The target is the bacterial lineage-specific thermal regulator protein.

Target sequence: MDIKRNEDIPLSDNNPQSNSRVLRGTLNMLIMRVVRDSPTHGYGIMKQIEAESGDVLKLEEGSLYPALHRLEKEGLLTSEWRQSESNRRAKFYHLTQTGSTALIAEIANWDVVSAAVNRVVQA

Starting minibinder: MTELEEEKELLHRLLVQLREVFAGRDPALYERLKKAAEDALASGDEERIELANFKIAMQLDKWADQQ

Computed backbone of the complex, before any changes:
Amino acid sequence: MDIKRNEDIPLSDNNPQSNSRVLRGTLNMLIMRVVRDSPTHGYGIMKQIEAESGDVLKLEEGSLYPALHRLEKEGLLTSEWRQSESNRRAKFYHLTQTGSTALIAEIANWDVVSAAVNRVVQA
Amino acid sequence: MTELEEEKELLHRLLVQLREVFAGRDPALYERLKKAAEDALASGDEERIELANFKIAMQLDKWADQQ
């Protein structure tokens, strides 16, 4: 199967060094949830998702930037360059009010979808 | 200043940091990212320049976190 992927959850990565397990359609929700707690730069977002998931979810740079770019263009995030913990400039992302509303909706939708999937699988 | 001009200015600054951190420590990574950034600048394509900025910032953040 030769499937070019630009979505959140590749079933497999065509690059054999990748170990991504982010479910399709969940990346935006995960990003917004991480940024909701505090403004975060791109590497920090990746690390927090990996850590909070017990290293089950692994993000790829190739998936992360397009998602961040789109969320910003849609007004769900804003960004600014500022000093990181290492005293160098990094792009920090902030959740907007519109983004906060969207995140609540995404979580509610995920609760519905995940429950529905479980009902089918456990039937 | 336009967003493109801001991104170009930032990329030049990140290239200085990239050289300072990686030219001696990981020359292959340095040369690869430098090449991509120079190609992006030559293209004038805002998205390519933004991606180059993002990639370099990610590597600098990763290195700093490991210190």
């Amino acid at each position: 199967m030769d499937i070019k992927r630009n979505e959140d959850i590749p079933l497999s990565d065509n690059n054999p060094q990748s170990n991504s397990r982010v479910l399709r359609g969940t990346l935006n929700m995960l990003i917004m949830r991480v940024v909701r707690d505090s403004p975060t730069h791109g590497y920090g977002i990746m690390k927090q998702i990996e850590a909070e998931s017990g290293d089950v979810l692994k993000l790829e740079e190739g998936s992360l930037y397009p998602a961040l770019h789109r969320l910003e263009k849609e007004g769900l995030l804003t960004s600014e360059w500022r000093q990181s913990e290492s005293n160098r400039r990094a792009k920090f992302y902030h959740l907007t009010q519109t983004g906060s509303t969207a995140l609540i909706a995404e979580i509610a939708n995920w609760d519905v979808v995940s429950a529905a999937v479980n009902r089918v699988v456990q039937a | 200043m336009t967003e493109l001009e801001e991104e170009k200015e930032l990329l030049h600054r990140l290239l200085v940091q990239l050289r300072e951190v990686f030219a001696g420590r990981d020359p292959a990574l340095y040369e690869r990212l430098k090449k991509a950034a120079e190609d992006a600048l030559a293209s004038g394509d805002e998205e390519r320049i933004e991606l180059a900025n993002f990639k370099i910032a990610m590597q600098l953040d990763k290195w700093a976190d490991q210190q």

All structures and effects described here are computed predictions, not measurements.

## Candidate 1: Lys62Val

When introduced into this binder, Lys62Val has essentially no effect on predicted binding. Either side chain rests against target Tyr43 from the binder's third helix, which suggests that the positive charge is dispensable. The starting design remains the reference, the best so far.

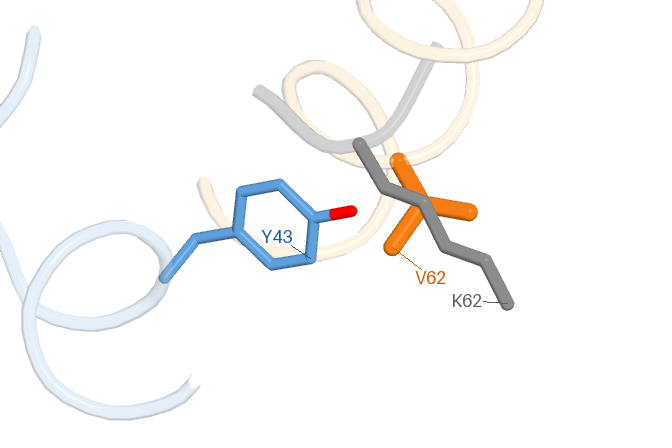
Lys62Val beside target Tyr43, with the old side chain gray, the new one orange and the target blue. In every panel, a dashed line is a polar contact in that particular model; a bond that most other predictions lack is treated as absent in the text.

## Candidate 2: Ala57Tyr

As a result of Ala57Tyr, predicted affinity drops. The alanine, midway along helix 3, lies against target Trp81. Tyrosine may be too large here, but the complex cannot be modelled reliably, so its contacts are unknown. Alanine stays.

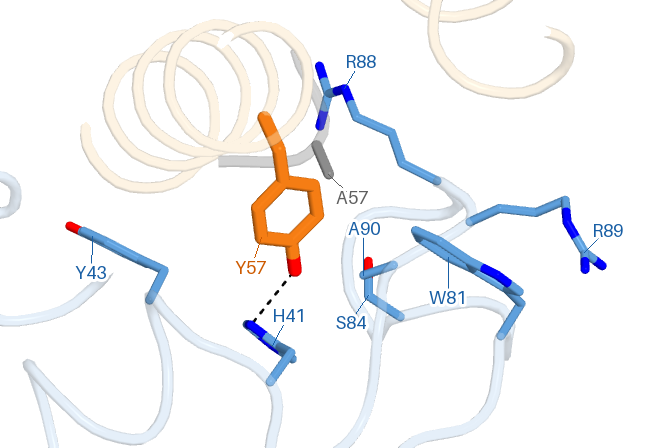
Ala57Tyr with target residues including Trp81, Arg88 and Ala90.

## Candidate 3: Glu50Ile

Judged against the reference, the effect of Glu50Ile is a reduction in predicted binding. The glutamate, early in helix 3, hydrogen-bonds to target Tyr65, which an isoleucine side chain cannot do. With no dependable structure for the variant, that explanation is tentative. The replacement is dropped.

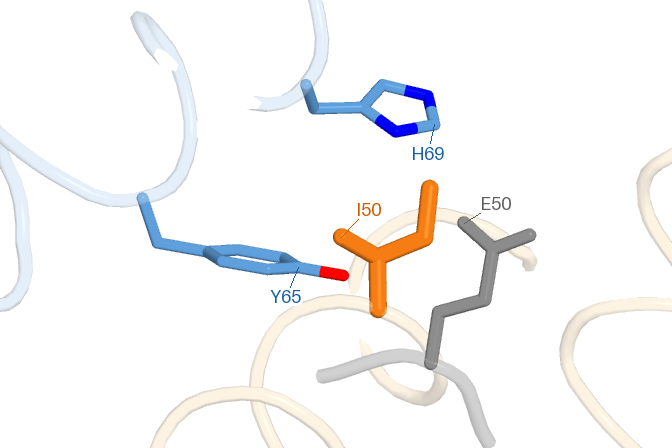
Glu50Ile with target Tyr65 and His69.

## Candidate 4: Met58Phe

Introducing Met58Phe greatly improves predicted binding. From helix 3, methionine covers target Gly42, Tyr43 and Met46; phenylalanine keeps all three and also reaches the target's Glu61. A flat, rigid ring probably makes better use of the space beside the glycine. This candidate becomes the reference.

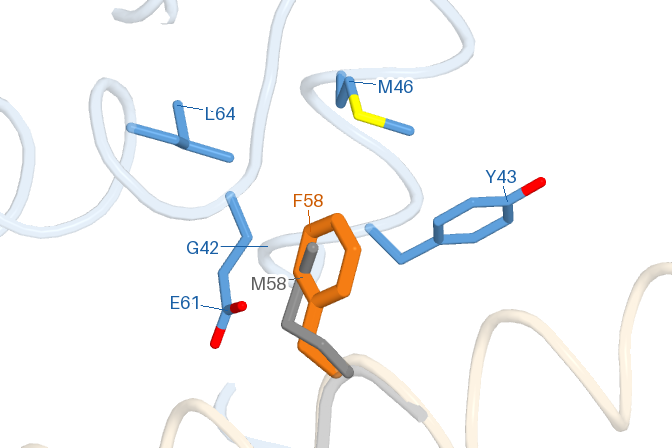
Met58Phe among target Gly42, Tyr43, Met46, Glu61 and Leu64.

## Candidate 5: Glu47Asp+Leu51Phe

With Glu47Asp+Leu51Phe, predicted affinity is neither gained nor lost. Both sites are on helix 3. Either acid at 47 only grazes target Tyr65 and His69, and phenylalanine at 51 leans on Tyr65 as leucine does, finding no new partner. Neither replacement is kept.

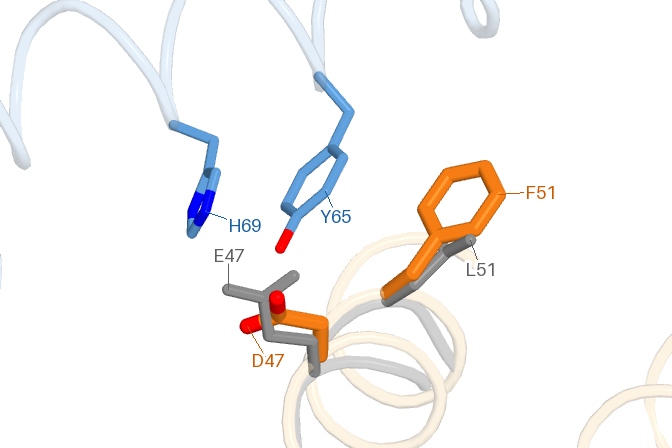
Glu47Asp+Leu51Phe with target Tyr65 and His69.

## Candidate 6: Ala57Tyr alongside Phe58

The effect of Ala57Tyr on the current reference is weaker predicted binding. This time the tyrosine can be placed, touching target Ala90 and Lys91 as well as Trp81, but binder Leu14 and Asn53 both lose hold of Trp81. The ring seems to crowd out its neighbours, and alanine is retained.

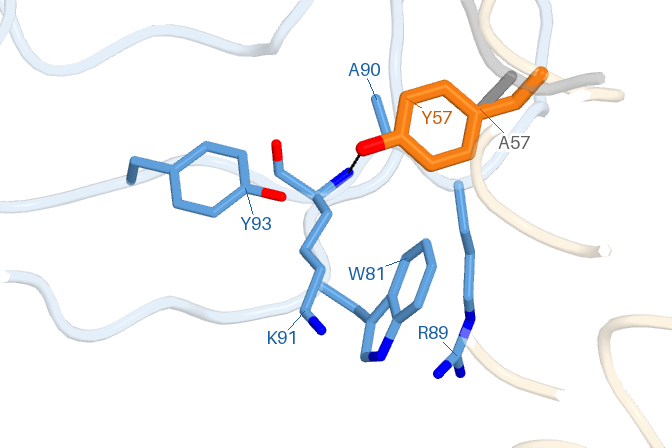
Ala57Tyr with target residues including Trp81, Ala90 and Lys91.

## Candidate 7: Phe54His

Placed in this binder, Phe54His severely impairs predicted binding. The phenylalanine projects from helix 3 onto target Gly42, Tyr65 and Leu68. Histidine keeps only Tyr65 of these, adding a backbone hydrogen bond there and hydrogen bonds to target Lys91 and Tyr93. Polar contacts apparently cannot repay the lost hydrophobic packing. Phe54 stays.

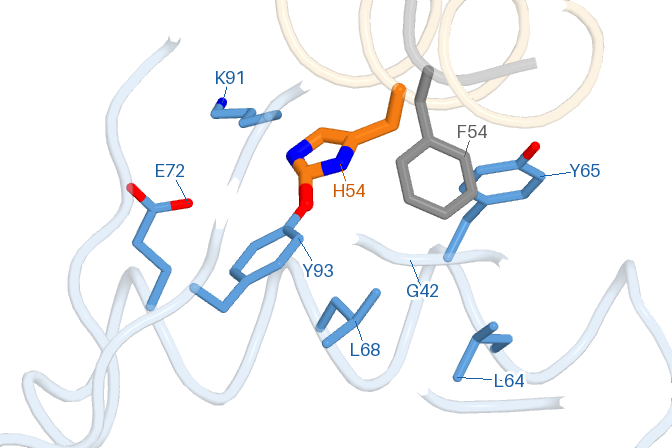
Phe54His with target residues including Gly42, Tyr65, Leu68, Lys91 and Tyr93.

## Candidate 8: Glu50Met

As a result of Glu50Met, predicted affinity rises. In the present reference the glutamate only brushes target Tyr65 and His69, and methionine adds just a light touch on target Lys91. These contacts explain little, though a flexible, uncharged chain may be cheaper to shield from water. Met50 is carried forward.

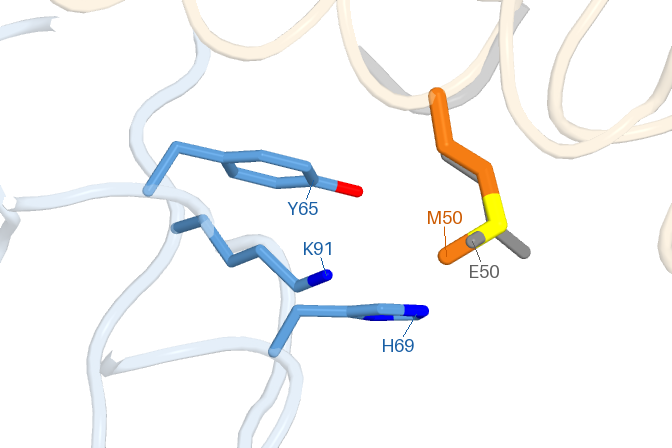
Glu50Met with target Tyr65, His69 and Lys91.

## Candidate 9: Asp65Pro

Against the reference, Asp65Pro brings a large reduction in predicted binding. Near the end of helix 3, the aspartate lies against target Tyr43 and forms a salt bridge with target Lys47. Proline loses the bridge and scarcely reaches Tyr43; lacking a backbone NH, it may also distort the helix. Elsewhere, binder Met50 gains target His69, but binder Leu10 and Phe54 part from target Arg89 and Gly42, respectively. Asp65 stays.

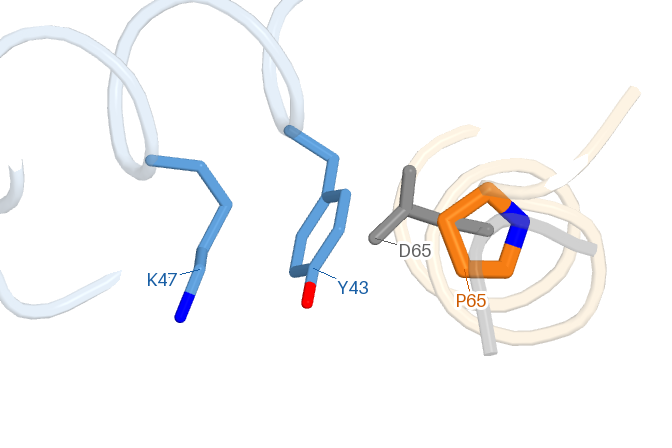
Asp65Pro with target Tyr43 and Lys47.

## Candidate 10: Leu10Gln+Phe54Met

Introduced together, Leu10Gln+Phe54Met impair predicted binding. On helix 1, glutamine keeps leucine's contact with target Trp81 and trades packing against target Arg89 for a hydrogen bond. Methionine at 54 holds target Tyr65 and Leu68 but releases Gly42. Binder Asp65 loses its salt bridge, while binder Glu7 gains one with target Lys91, and binder Glu47 and Met50 settle against target His69. Losing the ring is a plausible cause, but the two replacements cannot be separated. Both are dropped.

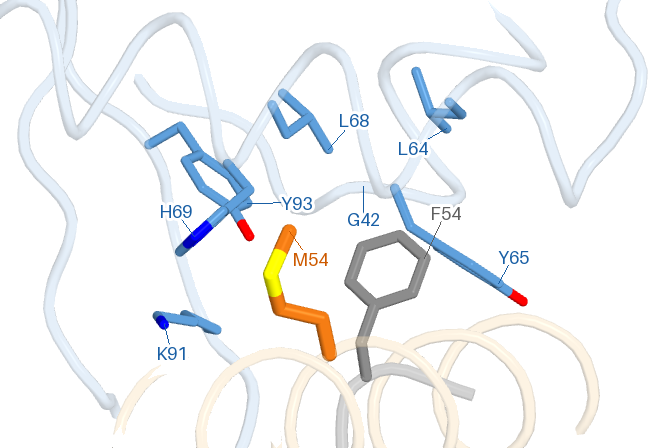
Phe54Met with target residues including Gly42, Tyr65 and Leu68.

## Candidate 11: Met50Tyr

With Met50Tyr, much predicted affinity is lost. Tyrosine skims target Tyr65 and His69 as methionine does and misses Lys91, too small a change to explain the result. Taken with isoleucine, it hints that this site prefers a slender chain to a branched or bulky one. Met50 remains.

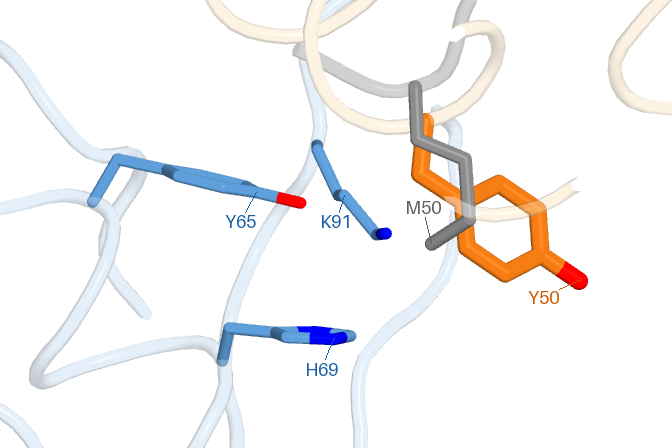
Met50Tyr with target Tyr65, His69 and Lys91.

## Candidate 12: Lys62Glu

The effect of Lys62Glu is a steep fall in predicted binding. Position 62 still meets target Tyr43, while binder Asp65 loses packing against target Lys47 and binder Met50 gains it against target His69. Since valine is tolerated, the likely trouble is the negative charge, added next to the binder's own Asp61 and Asp65. Lysine is kept.

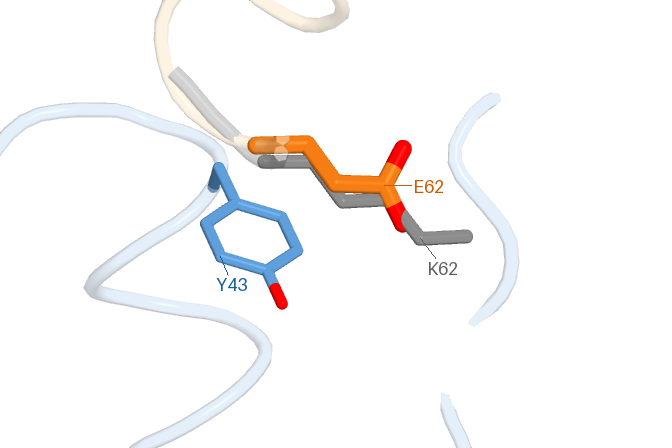
Lys62Glu beside target Tyr43.

## Candidate 13: Asp61Glu

When introduced into helix 3, Asp61Glu improves predicted binding. Aspartate touches target His41 and forms a salt bridge with target Arg88. Glutamate gives up the bridge but keeps His41, reaches target Tyr43 and Ala90, and hydrogen-bonds to target Ser84 and Ser86. Binder Asp65 also gains a hydrogen bond to Tyr43, while binder Gln17 loses contact with target Asn87 and Arg88. The extra reach appears to outweigh the losses, and this becomes the reference.

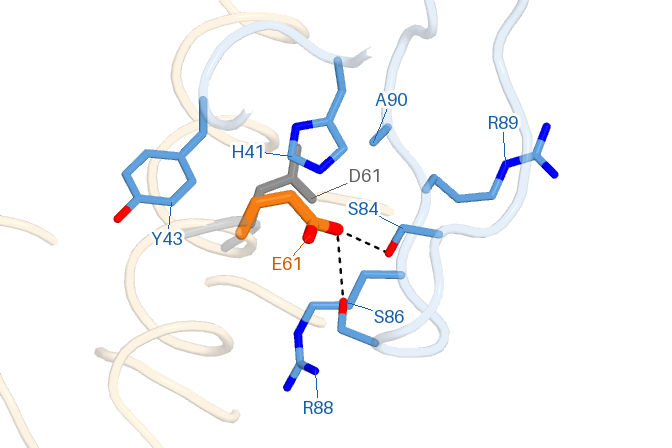
Asp61Glu with target residues including His41, Tyr43, Ser84, Ser86 and Arg88.

## Candidate 14: Ala64Ser

Ala64Ser leaves predicted affinity about where it is. The alanine, late in helix 3, sits at the fringe of target Ser86 and Arg88, and serine adds a hydrogen bond to Arg88. At the rim, that bond may be worth little more than one to water. The reference is unchanged.

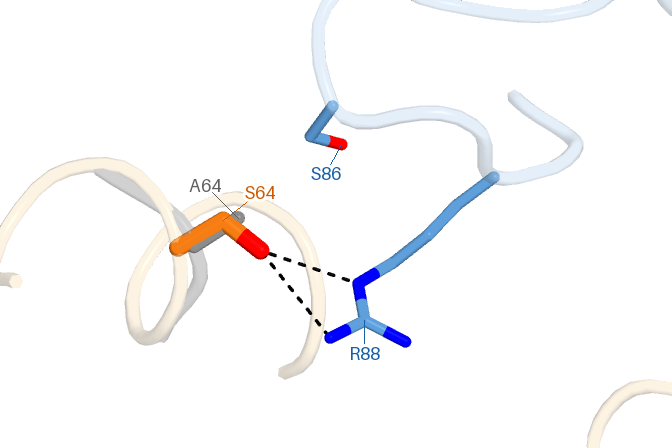
Ala64Ser with target Ser86 and Arg88.

## Candidate 15: Glu61Gln

Judged against the reference, Glu61Gln in the binder reduces predicted binding. Glutamine preserves the packing against target His41, Tyr43 and Ala90 and the bonds to both serines, so the contacts alone give no reason. A charged carboxylate may accept stronger hydrogen bonds, or better suit the nearby target arginines. Glutamate stays.

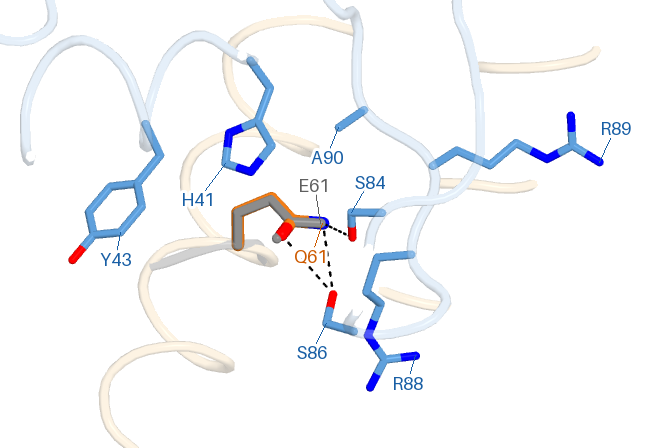
Glu61Gln with target residues including Ser84, Ser86, Arg88 and Arg89.

## Candidate 16: Leu10Ser+Arg13Ile

Introduced into helix 1, Leu10Ser+Arg13Ile improve predicted binding. Serine keeps leucine's contacts with target Trp81 and Arg89 and adds a hydrogen bond to the latter. Binder Arg13 has no stable partner, whereas isoleucine lies against Arg89, possibly also relieving repulsion between like charges. Binder Glu6 and Glu7 now meet Trp81, and Glu7 pairs with target Lys91, although binder Ala57 and Asp65 lose packing against target Trp81 and Lys47, respectively. Neither replacement can be credited alone, and both are kept.

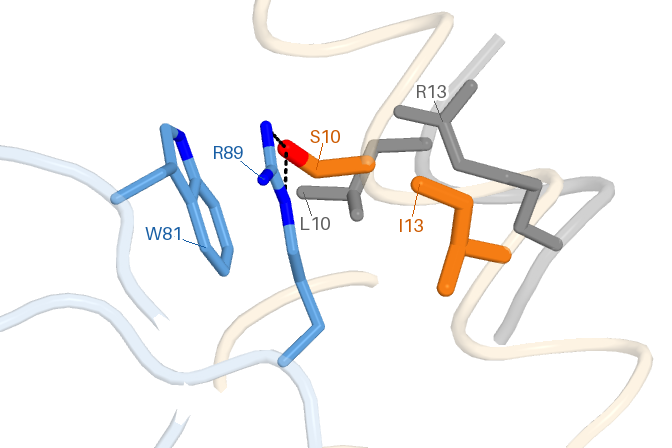
Leu10Ser+Arg13Ile with target Trp81 and Arg89.

## What this target wants

The best design overall is candidate 16, carrying Leu10Ser+Arg13Ile+Glu50Met+Met58Phe+Asp61Glu. Its interface is confidently modelled, and it is predicted to bind far better than the start.

Final sequence: MTELEEEKESLHILLVQLREVFAGRDPALYERLKKAAEDALASGDEERIMLANFKIAFQLEKWADQQ

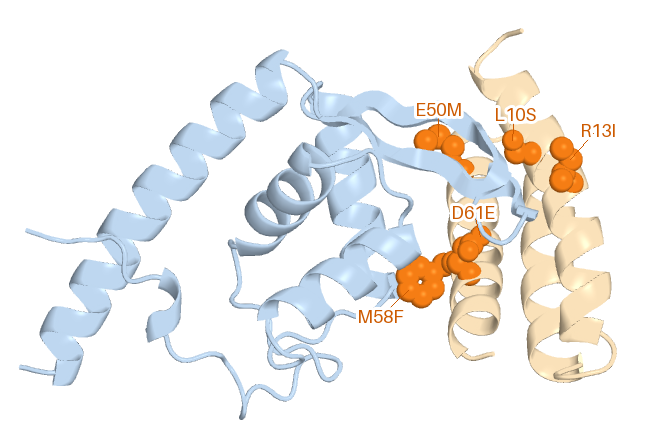
The whole final complex, with the target pale blue, the binder pale orange and the side chains that differ from the start as orange spheres.

The predictions favor an aromatic core on binder helix 3: Phe54 against target Gly42, Leu64, Tyr65 and Leu68, and Phe58 over target Gly42, Tyr43 and Met46. Beside it they favor two acids, a glutamate at binder position 61 long enough to reach target Ser84 and Ser86, and Asp65 paired with target Lys47. Flexible methionine fares best of the residues tried at binder position 50. On helix 1, a small polar residue at 10 combined with a hydrophobic one at 13 suits the target surface around Trp81 and Arg89.

In the binder, the predictions argue against tyrosine at 57, isoleucine or tyrosine at 50, histidine at 54, a neutral amide at 61, negative charge at 62 and proline at 65. Extra hydrogen bonds are not in themselves expected to strengthen binding, least of all when they cost hydrophobic packing.